# Fitting a minibinder to a Penicillium AA1-like protein

This site posed a mixed chemical problem: a binder had to cover a leucine-rich helix as well as strands and loops where aromatic rings lay among polar and acidic groups. The target was an AA1-like domain-containing protein from Penicillium, and the binder was a 93-residue helical miniprotein. All structures and outcomes here came from computation, not from measurement.

Target sequence: MRLAVLSLLSTLAAADPGWWFFDAWDGLSCGDAPQNGQVFFSTQGNGEQFCVNFDNSQRAYSYAATYSDYDVEVRGYLNEHCEGPSKPLINNTCTNPSIEIPYIRSWRIFNTGDEF

Starting binder sequence: NPGFLTKEQLLAVINEFAKVDEKELRSIAKDVGMSDENIEAVIKATNRFRGRTSVEDFGFSDMLALHNFQRALDGLSAENRVRLLEEVVEAAQ

Predicted starting complex, target first:
């Protein structure tokens, strides 16, 4: 255990830490209620993220992003390939279905500083 | 990116931190320059995740606590992140 944790020293000493996390659940309320769906997708990174489709036609009924301030926008899309109705994710907030977007099939992250 | 820990690796680090007495852990964190806000995120994570090794049942509150722990580490320089881990591992003996 101790030696396994110490093996992480090179990772901790290396490049920039992640600035965003993205998590998706196959049920409502981002898994905060007992027996709601499970987190089926969880990833992290820096900066822009080109469009990601969920595998196996999976639908995210709730989802959340955590990111550092400014200059990025995380969007969820009803259809694959970041097409169709979409909405931004609010930082540190679980997003549940709406009438217009009952689930998402894809997501991406933009740099907002270079948009019109 | 080589600077990223997986969520399972973060849990392993958190569980090593959880072996250290809370007052000593706060002192170590403060000595390496961690802000009071980030020290609280570290303590909260140690209390929340003690003994947990899997993320499959994590809800939003679990993910947020894990993300805040990582952000507390990210707030330190690379040198001080390494120093923190080394001191915690020593204290956990």
């Amino acid at each position: 255990m101790r030696l396994a944790v110490l093996s992480l020293l090179s990772t901790l000493a290396a490049a920039d830490p992640g600035w965003w996390f993205f998590d998706a659940w196959d049920g409502l309320s981002c898994g905060d209620a007992p027996q709601n769906g499970q987190v089926f997708f969880s990833t992290q990174g820096n900066g822009e993220q080109f469009c990601v489709n969920f595998d196996n036609s999976q639908r995210a009924y709730s989802y959340a992003a955590t990111y550092s301030d400014y200059d990025v926008e995380v969007r969820g899309y009803l259809n694959e390939h970041c097409e169709g109705p979409s909405k931004p994710l609010i930082n540190n907030t679980c997003t549940n279905p709406s009438i217009e977007i009952p689930y998402i099939r894809s997501w991406r992250i933009f740099n907002t500083g270079d948009e019109f | 990116n080589p600077g990223f820990l997986t969520k399972e690796q973060l849990l392993a680090v958190i569980n090593e931190f959880a072996k250290v007495d809370e007052k000593e852990l706060r002192s170590i964190a403060k000595d390496v320059g961690m802000s009071d806000e980030n020290i609280e995120a570290v303590i909260k994570a140690t209390n929340r995740f003690r003994g947990r090794t899997s993320v499959e049942d994590f809800g939003f509150s679990d993910m947020l606590a894990l993300h805040n722990f990582q952000r507390a580490l990210d707030g330190l320089s690379a040198e001080n992140r390494v120093r923190l881990l080394e001191e915690v591992v020593e204290a956990a003996q």

Each trial altered the parent sequence, meaning the best design up to that point, and was compared with it. Changes were carried forward only where stated.

## 1. Binder Phe60

Changing phenylalanine 60 to valine, in helix 4, was predicted to diminish binding. The ring had rested against target Cys30, Ala64, Asn92 and Thr93, while its backbone hydrogen-bonded to Cys30 and Asp32. Valine was probably too short to span that patch, although the variant could not be placed reliably on the target.

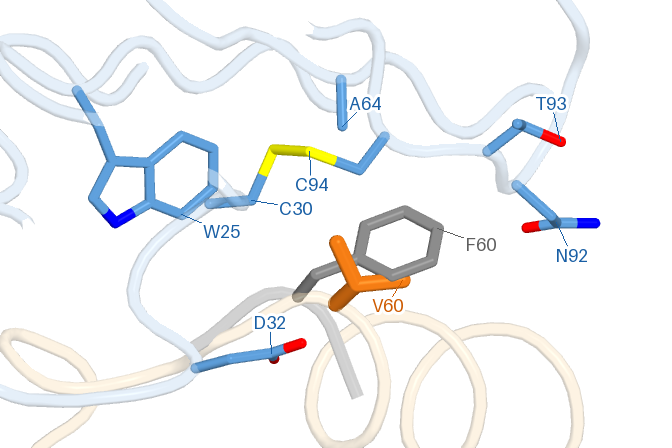
Phenylalanine 60 to valine, with the old side chain gray, the new one orange, and target residues including Cys30, Ala64 and Asn92 blue. In every panel, a dashed line is a polar contact in that particular model; the text goes by what most predictions agree on, which may be fewer bonds.

## 2. Binder His67 and Ala78

The predicted effect of histidine 67 to glutamine with alanine 78 to phenylalanine was negative. In helix 4, His67 had touched target Phe21 and hydrogen-bonded to Thr66; in helix 5, Ala78 had met target Ala13. The new complex was too uncertain to interpret, and neither change could be blamed alone.

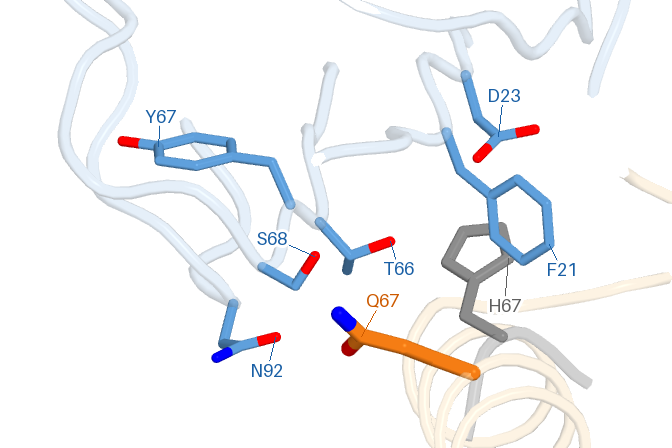
Histidine 67 to glutamine, near target Phe21, Asp23 and Thr66.

## 3. Binder His67

Histidine 67 to alanine was predicted to boost binding greatly. Alanine gave up the hydrogen bond to target Thr66 and sat against target Trp19 and Phe21, while binder Gln70 also gained contact with Trp19. A methyl group probably let helix 4 settle better onto these rings, outweighing the lost bond. This variant became the parent sequence.

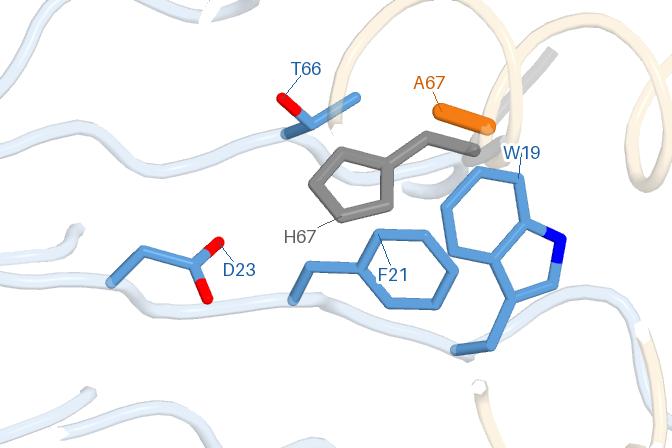
Histidine 67 to alanine, near target Trp19, Phe21 and Thr66.

## 4. Binder Lys7 and Phe60

With lysine 7 to leucine and phenylalanine 60 to glutamine, predicted affinity was far lower. Lys7, in helix 1, had formed a salt bridge with target Asp23 and hydrogen bonds to target Ser42 and the Thr43 backbone. Leucine's side chain could supply none of these, and glutamine lacked the ring that had covered target Trp25 and Cys30. Either loss might have mattered, but no dependable bound structure emerged.

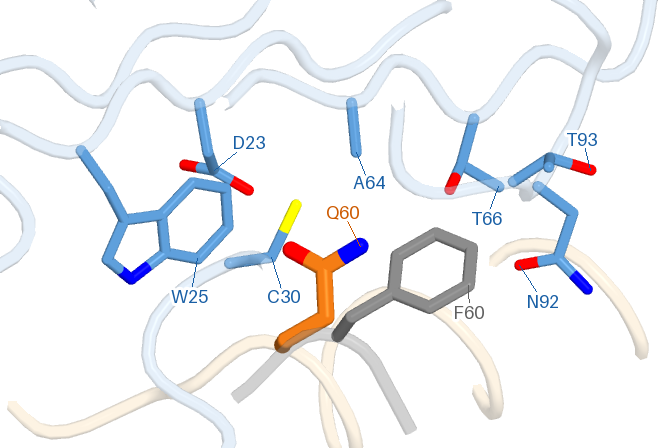
Phenylalanine 60 to glutamine, near target Trp25, Cys30 and Asn92.

## 5. Binder Phe60 and Val82

Phenylalanine 60 to tyrosine plus valine 82 to alanine was computed to be strongly unfavorable. Tyrosine added hydrogen bonds to the target backbone at Asn92 and Thr93 but lost packing against Trp25 and Cys94. In helix 5, Ala82 no longer held valine's contact with target Ala13. The new bonds apparently did not repay the lost packing, though the two changes were not separated.

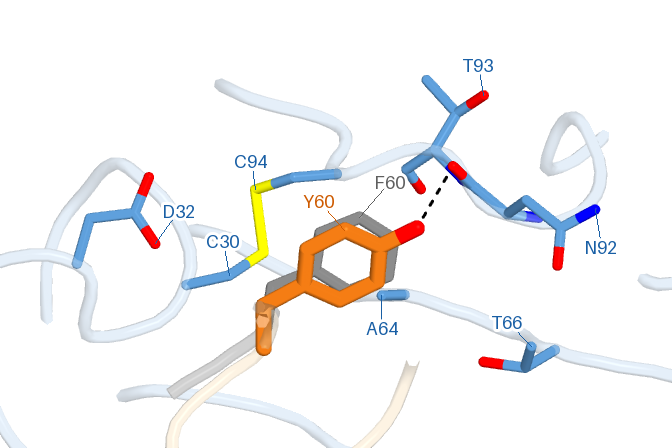
Phenylalanine 60 to tyrosine, near target Asn92, Thr93 and Cys94.

## 6. Binder Val13

Valine 13 to serine, in helix 1, was predicted to impair binding. Valine had only grazed target Val5 and Leu8, and serine grazed just Leu8. Binder Gln9, Ala78 and Leu85 also lost contacts with the target helix, suggesting that the nonpolar valine had helped position other residues.

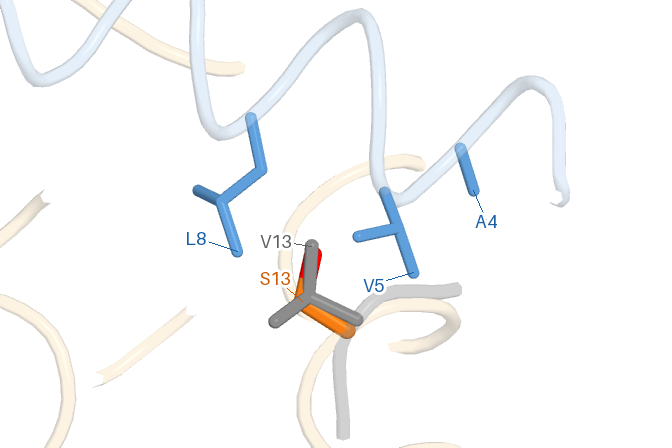
Valine 13 to serine, near target Ala4, Val5 and Leu8.

## 7. Binder Gln9

Changing glutamine 9 to valine lowered predicted affinity. The helix 1 glutamine had lain against target Leu8, whereas valine only brushed Leu8 and Thr11. Nearby contacts shifted too, with binder Leu5 leaving target Leu8 as binder Ala12 and Val13 met it. Reach may have mattered more here than hydrophobicity.

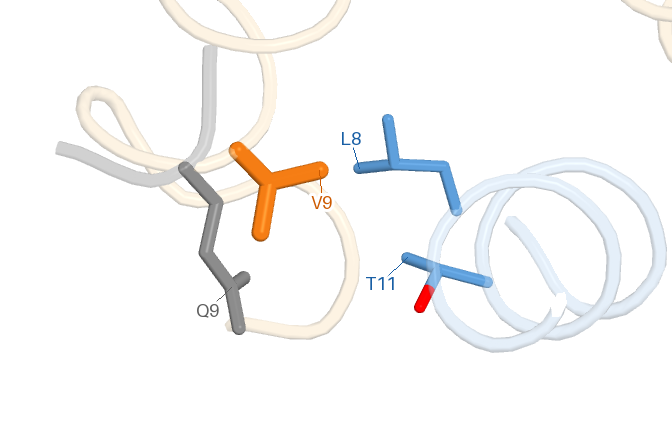
Glutamine 9 to valine, near target Leu8 and Thr11.

## 8. Binder Asp74 and Arg81

Aspartate 74 to tryptophan and arginine 81 to phenylalanine together had a strongly negative predicted effect. Asp74 in helix 4 had hydrogen-bonded to target Trp19, and Arg81 in helix 5 to the backbone of target Leu12. The new rings leaned on target Ala15 and Leu12, respectively. Nonpolar bulk seemed a poor substitute for these bonds, but each change's share remained unknown.

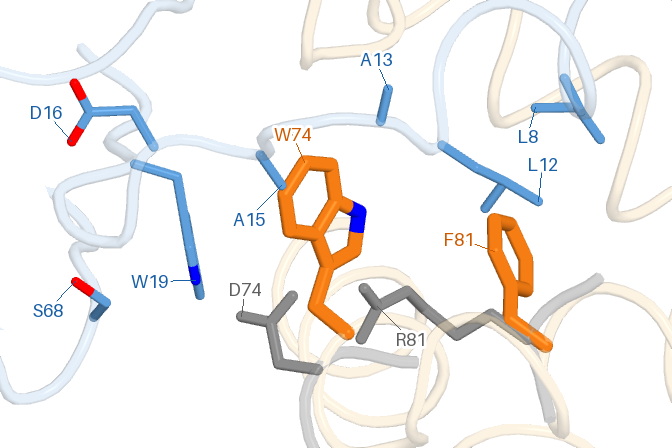
Aspartate 74 to tryptophan and arginine 81 to phenylalanine, near target Leu12, Ala15 and Trp19.

## 9. Binder Ala67

Alanine 67 to methionine was predicted to diminish binding sharply. Methionine kept the contacts with target Trp19 and Phe21 and added Thr66, but binder Lys7 lost its bond to target Thr43 and its packing against Gln44. As with histidine, a larger side chain probably disturbed how the binder sat on the strands.

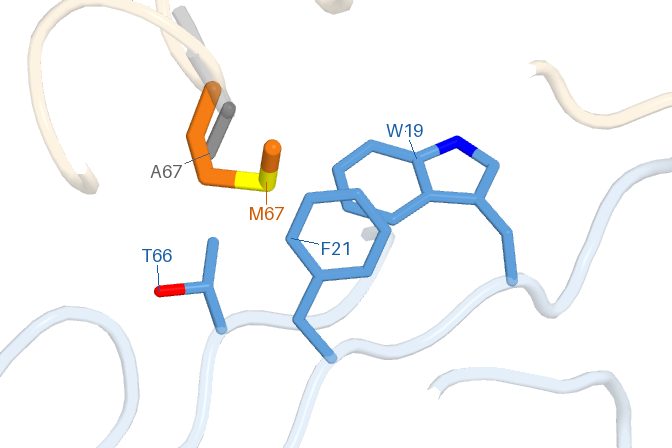
Alanine 67 to methionine, near target Trp19, Phe21 and Thr66.

## 10. Binder Glu86

Glutamate 86 to tryptophan left predicted affinity about the same. This helix 5 position already touched target Leu9, and the indole reached Leu6 as well. The extra nonpolar contact brought no evident benefit, so the parent sequence stood.

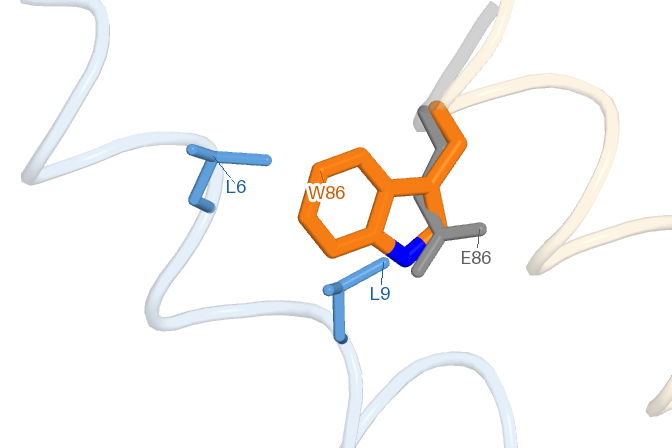
Glutamate 86 to tryptophan, near target Leu6 and Leu9.

## 11. Binder Ala12 and Asp57

Alanine 12 to glutamate with aspartate 57 to glycine was predicted to improve binding. In helix 1, Ala12 had skimmed target Val5, and Glu12 skimmed Leu8 too. Loop residue Asp57 had lacked a lasting contact, while Gly57 lightly touched target Val39. Elsewhere, binder Asn1, Thr6 and Asp74 gained interactions with target Ser10, Gln44 and Trp19, respectively. The faint local contacts did not explain the gain, and both changes entered the parent sequence together.

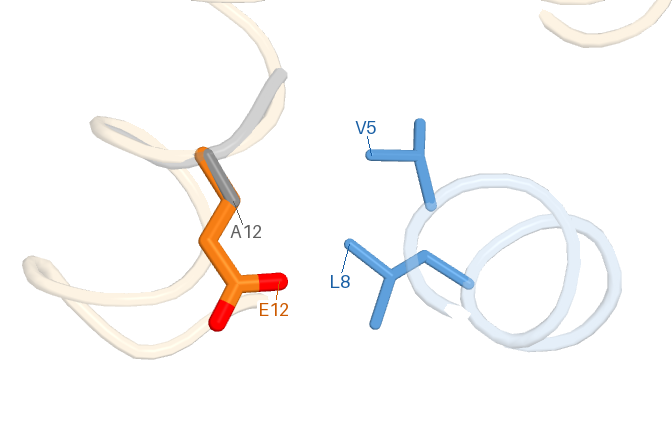
Alanine 12 to glutamate, near target Val5 and Leu8.

## 12. Binder Pro2 and Lys7

Proline 2 to glutamine with lysine 7 to threonine was computed to be highly unfavorable. In the N-terminal loop, Gln2 lost proline's backbone hydrogen bond to target Asn46. Thr7 bonded to target Gln44 but lacked lysine's interactions with Phe21, Asp23, Ser42 and Thr43. Losing that network was a plausible cause, though not an isolated one; binder Lys19 also approached the like-charged target Arg2.

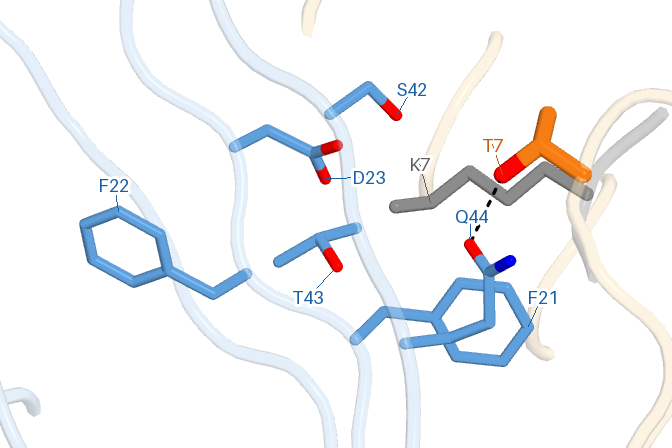
Lysine 7 to threonine, near target Phe21, Asp23, Ser42 and Gln44.

## 13. Binder Leu73 and Val89

After changing leucine 73 to tyrosine and valine 89 to aspartate, predicted affinity was lower. Position 73, in helix 4, lost a marginal contact with target Leu12. Val89 in helix 5 had nestled against target Arg2 and Leu6, whereas aspartate only brushed Met1. A carboxylate may have suited that packing role poorly, but tyrosine could also have contributed.

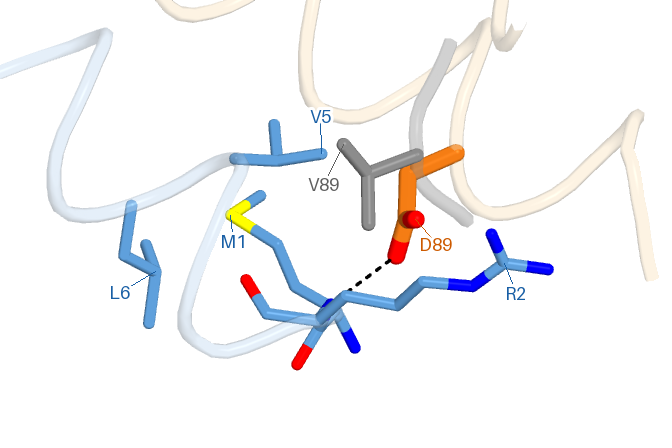
Valine 89 to aspartate, near target Met1, Arg2 and Leu6.

## 14. Binder Pro2 and Leu5

Proline 2 to tyrosine plus leucine 5 to glutamine was predicted to impair binding. Loop residue Leu5 had fitted against target Leu8, Thr11 and Leu12, while glutamine made only slight contact with Gln44. Tyr2 lost the backbone bond to target Asn46. Either change could have loosened the N-terminal loop's hold.

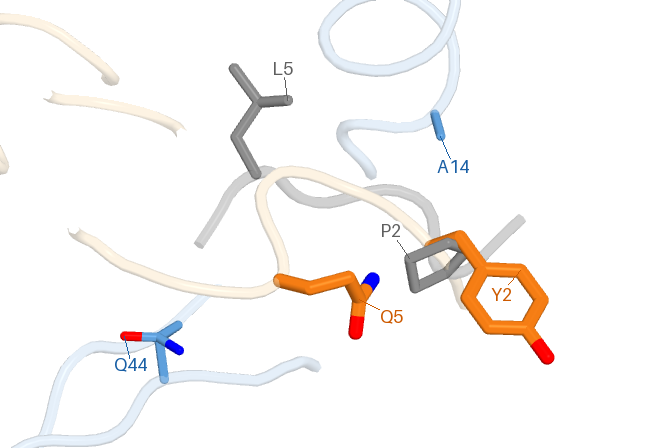
Leucine 5 to glutamine and proline 2 to tyrosine, near target Ala14 and Gln44, with the old binder overlaid on the new pose.

## 15. Binder Ser61

The predicted effect of serine 61 to alanine was roughly neutral. This helix 4 serine had hydrogen-bonded to target Asp32 through both backbone and side chain, and alanine kept neither bond. Competition from water may have made those bonds worth little.

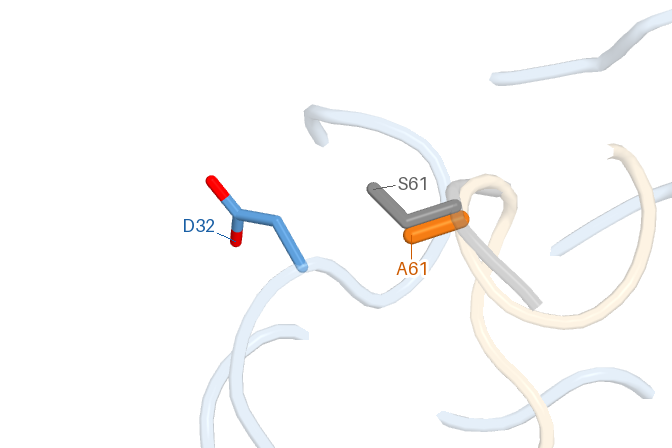
Serine 61 to alanine, near target Asp32.

## 16. Binder Gly59

Glycine 59 to methionine, in the loop before helix 4, made little difference to predicted binding. Methionine turned glancing contacts with target Gly31 and Asp32 into packing, while binder Phe60 and Ser61 lost backbone bonds to Asp32. These shifts may have cancelled out or simply been minor.

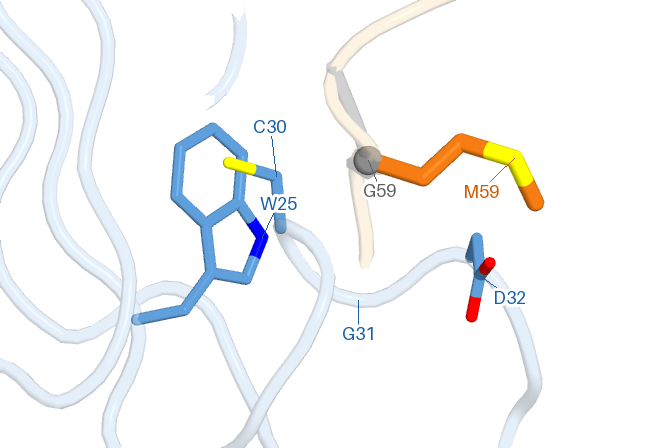
Glycine 59 to methionine, near target Gly31 and Asp32.

## 17. Binder Asn1

Asparagine 1 to serine was computed to be about neutral. Hydrogen bonds to target Thr11 and the Ser10 backbone disappeared, while binder Arg81 gained one to the target Ala13 backbone. Bonds from a potentially mobile chain end probably contributed little.

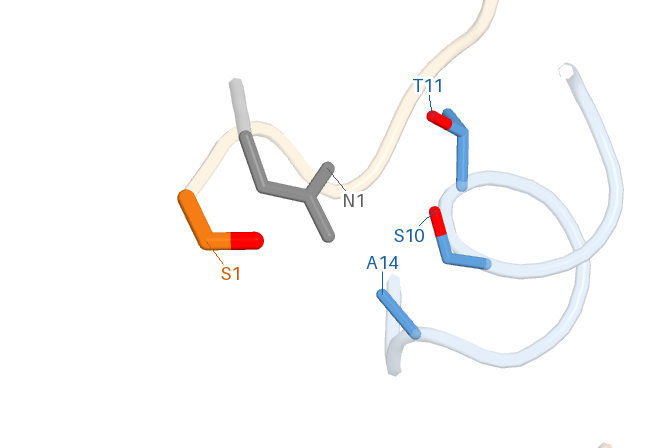
Asparagine 1 to serine, near target Ser10, Thr11 and Ala14.

## 18. Binder Phe4

With phenylalanine 4 to tyrosine, predicted affinity was essentially unchanged. Both rings lay along target Gln44, Gly45 and Asn46, suggesting that this loop position had room for a hydroxyl but no particular use for it.

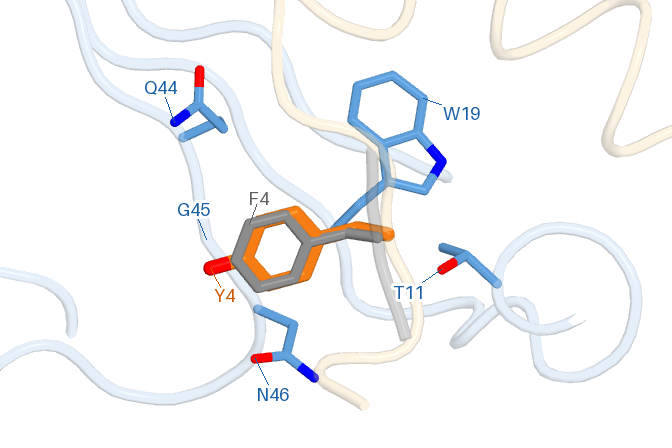
Phenylalanine 4 to tyrosine, near target Gln44, Gly45 and Asn46.

## The best design and what the predictions favored

The variant from trial 11 ranked highest, with predicted binding far better than the start. It carried histidine 67 to alanine, alanine 12 to glutamate and aspartate 57 to glycine.

Final binder sequence: NPGFLTKEQLLEVINEFAKVDEKELRSIAKDVGMSDENIEAVIKATNRFRGRTSVEGFGFSDMLALANFQRALDGLSAENRVRLLEEVVEAAQ

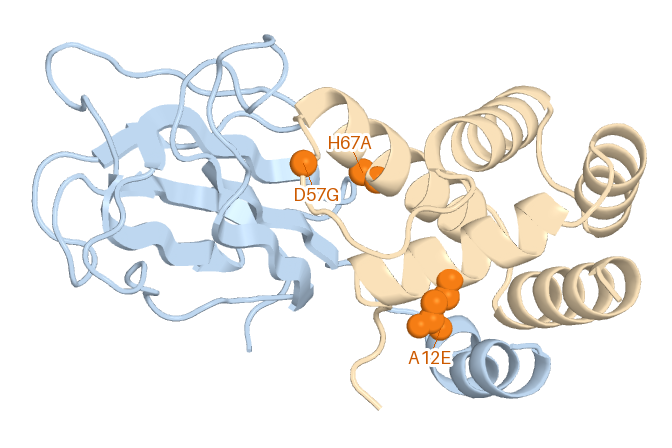
The whole final complex, with the target pale blue, the binder pale orange, and side chains that differ from the start as orange spheres.

On the target's strands and loops, the predictions favored a small residue at binder position 67, facing target Trp19 and Phe21, and phenylalanine at position 60, against target Trp25, Cys30 and their neighbors. They also favored keeping binder Lys7 beside target Asp23, along with the hydrogen-bonding binder Asp74 and Arg81, although that evidence came only from paired changes.

Along the target helix, they favored the reach of binder Gln9 and the nonpolar Val13, with less direct support for binder Leu5, Val82 and Val89. Binder Glu12 and Gly57 were supported only as a pair, and positions 1, 4, 59, 61 and 86 each tolerated the one substitution tried.

The predictions argued against adding bulk at position 67, shrinking the side chain at 60, or trading established nonpolar packing for polar groups. Extra contacts alone did not reliably raise predicted affinity; the favored side chains matched the space and chemistry of the surface they faced.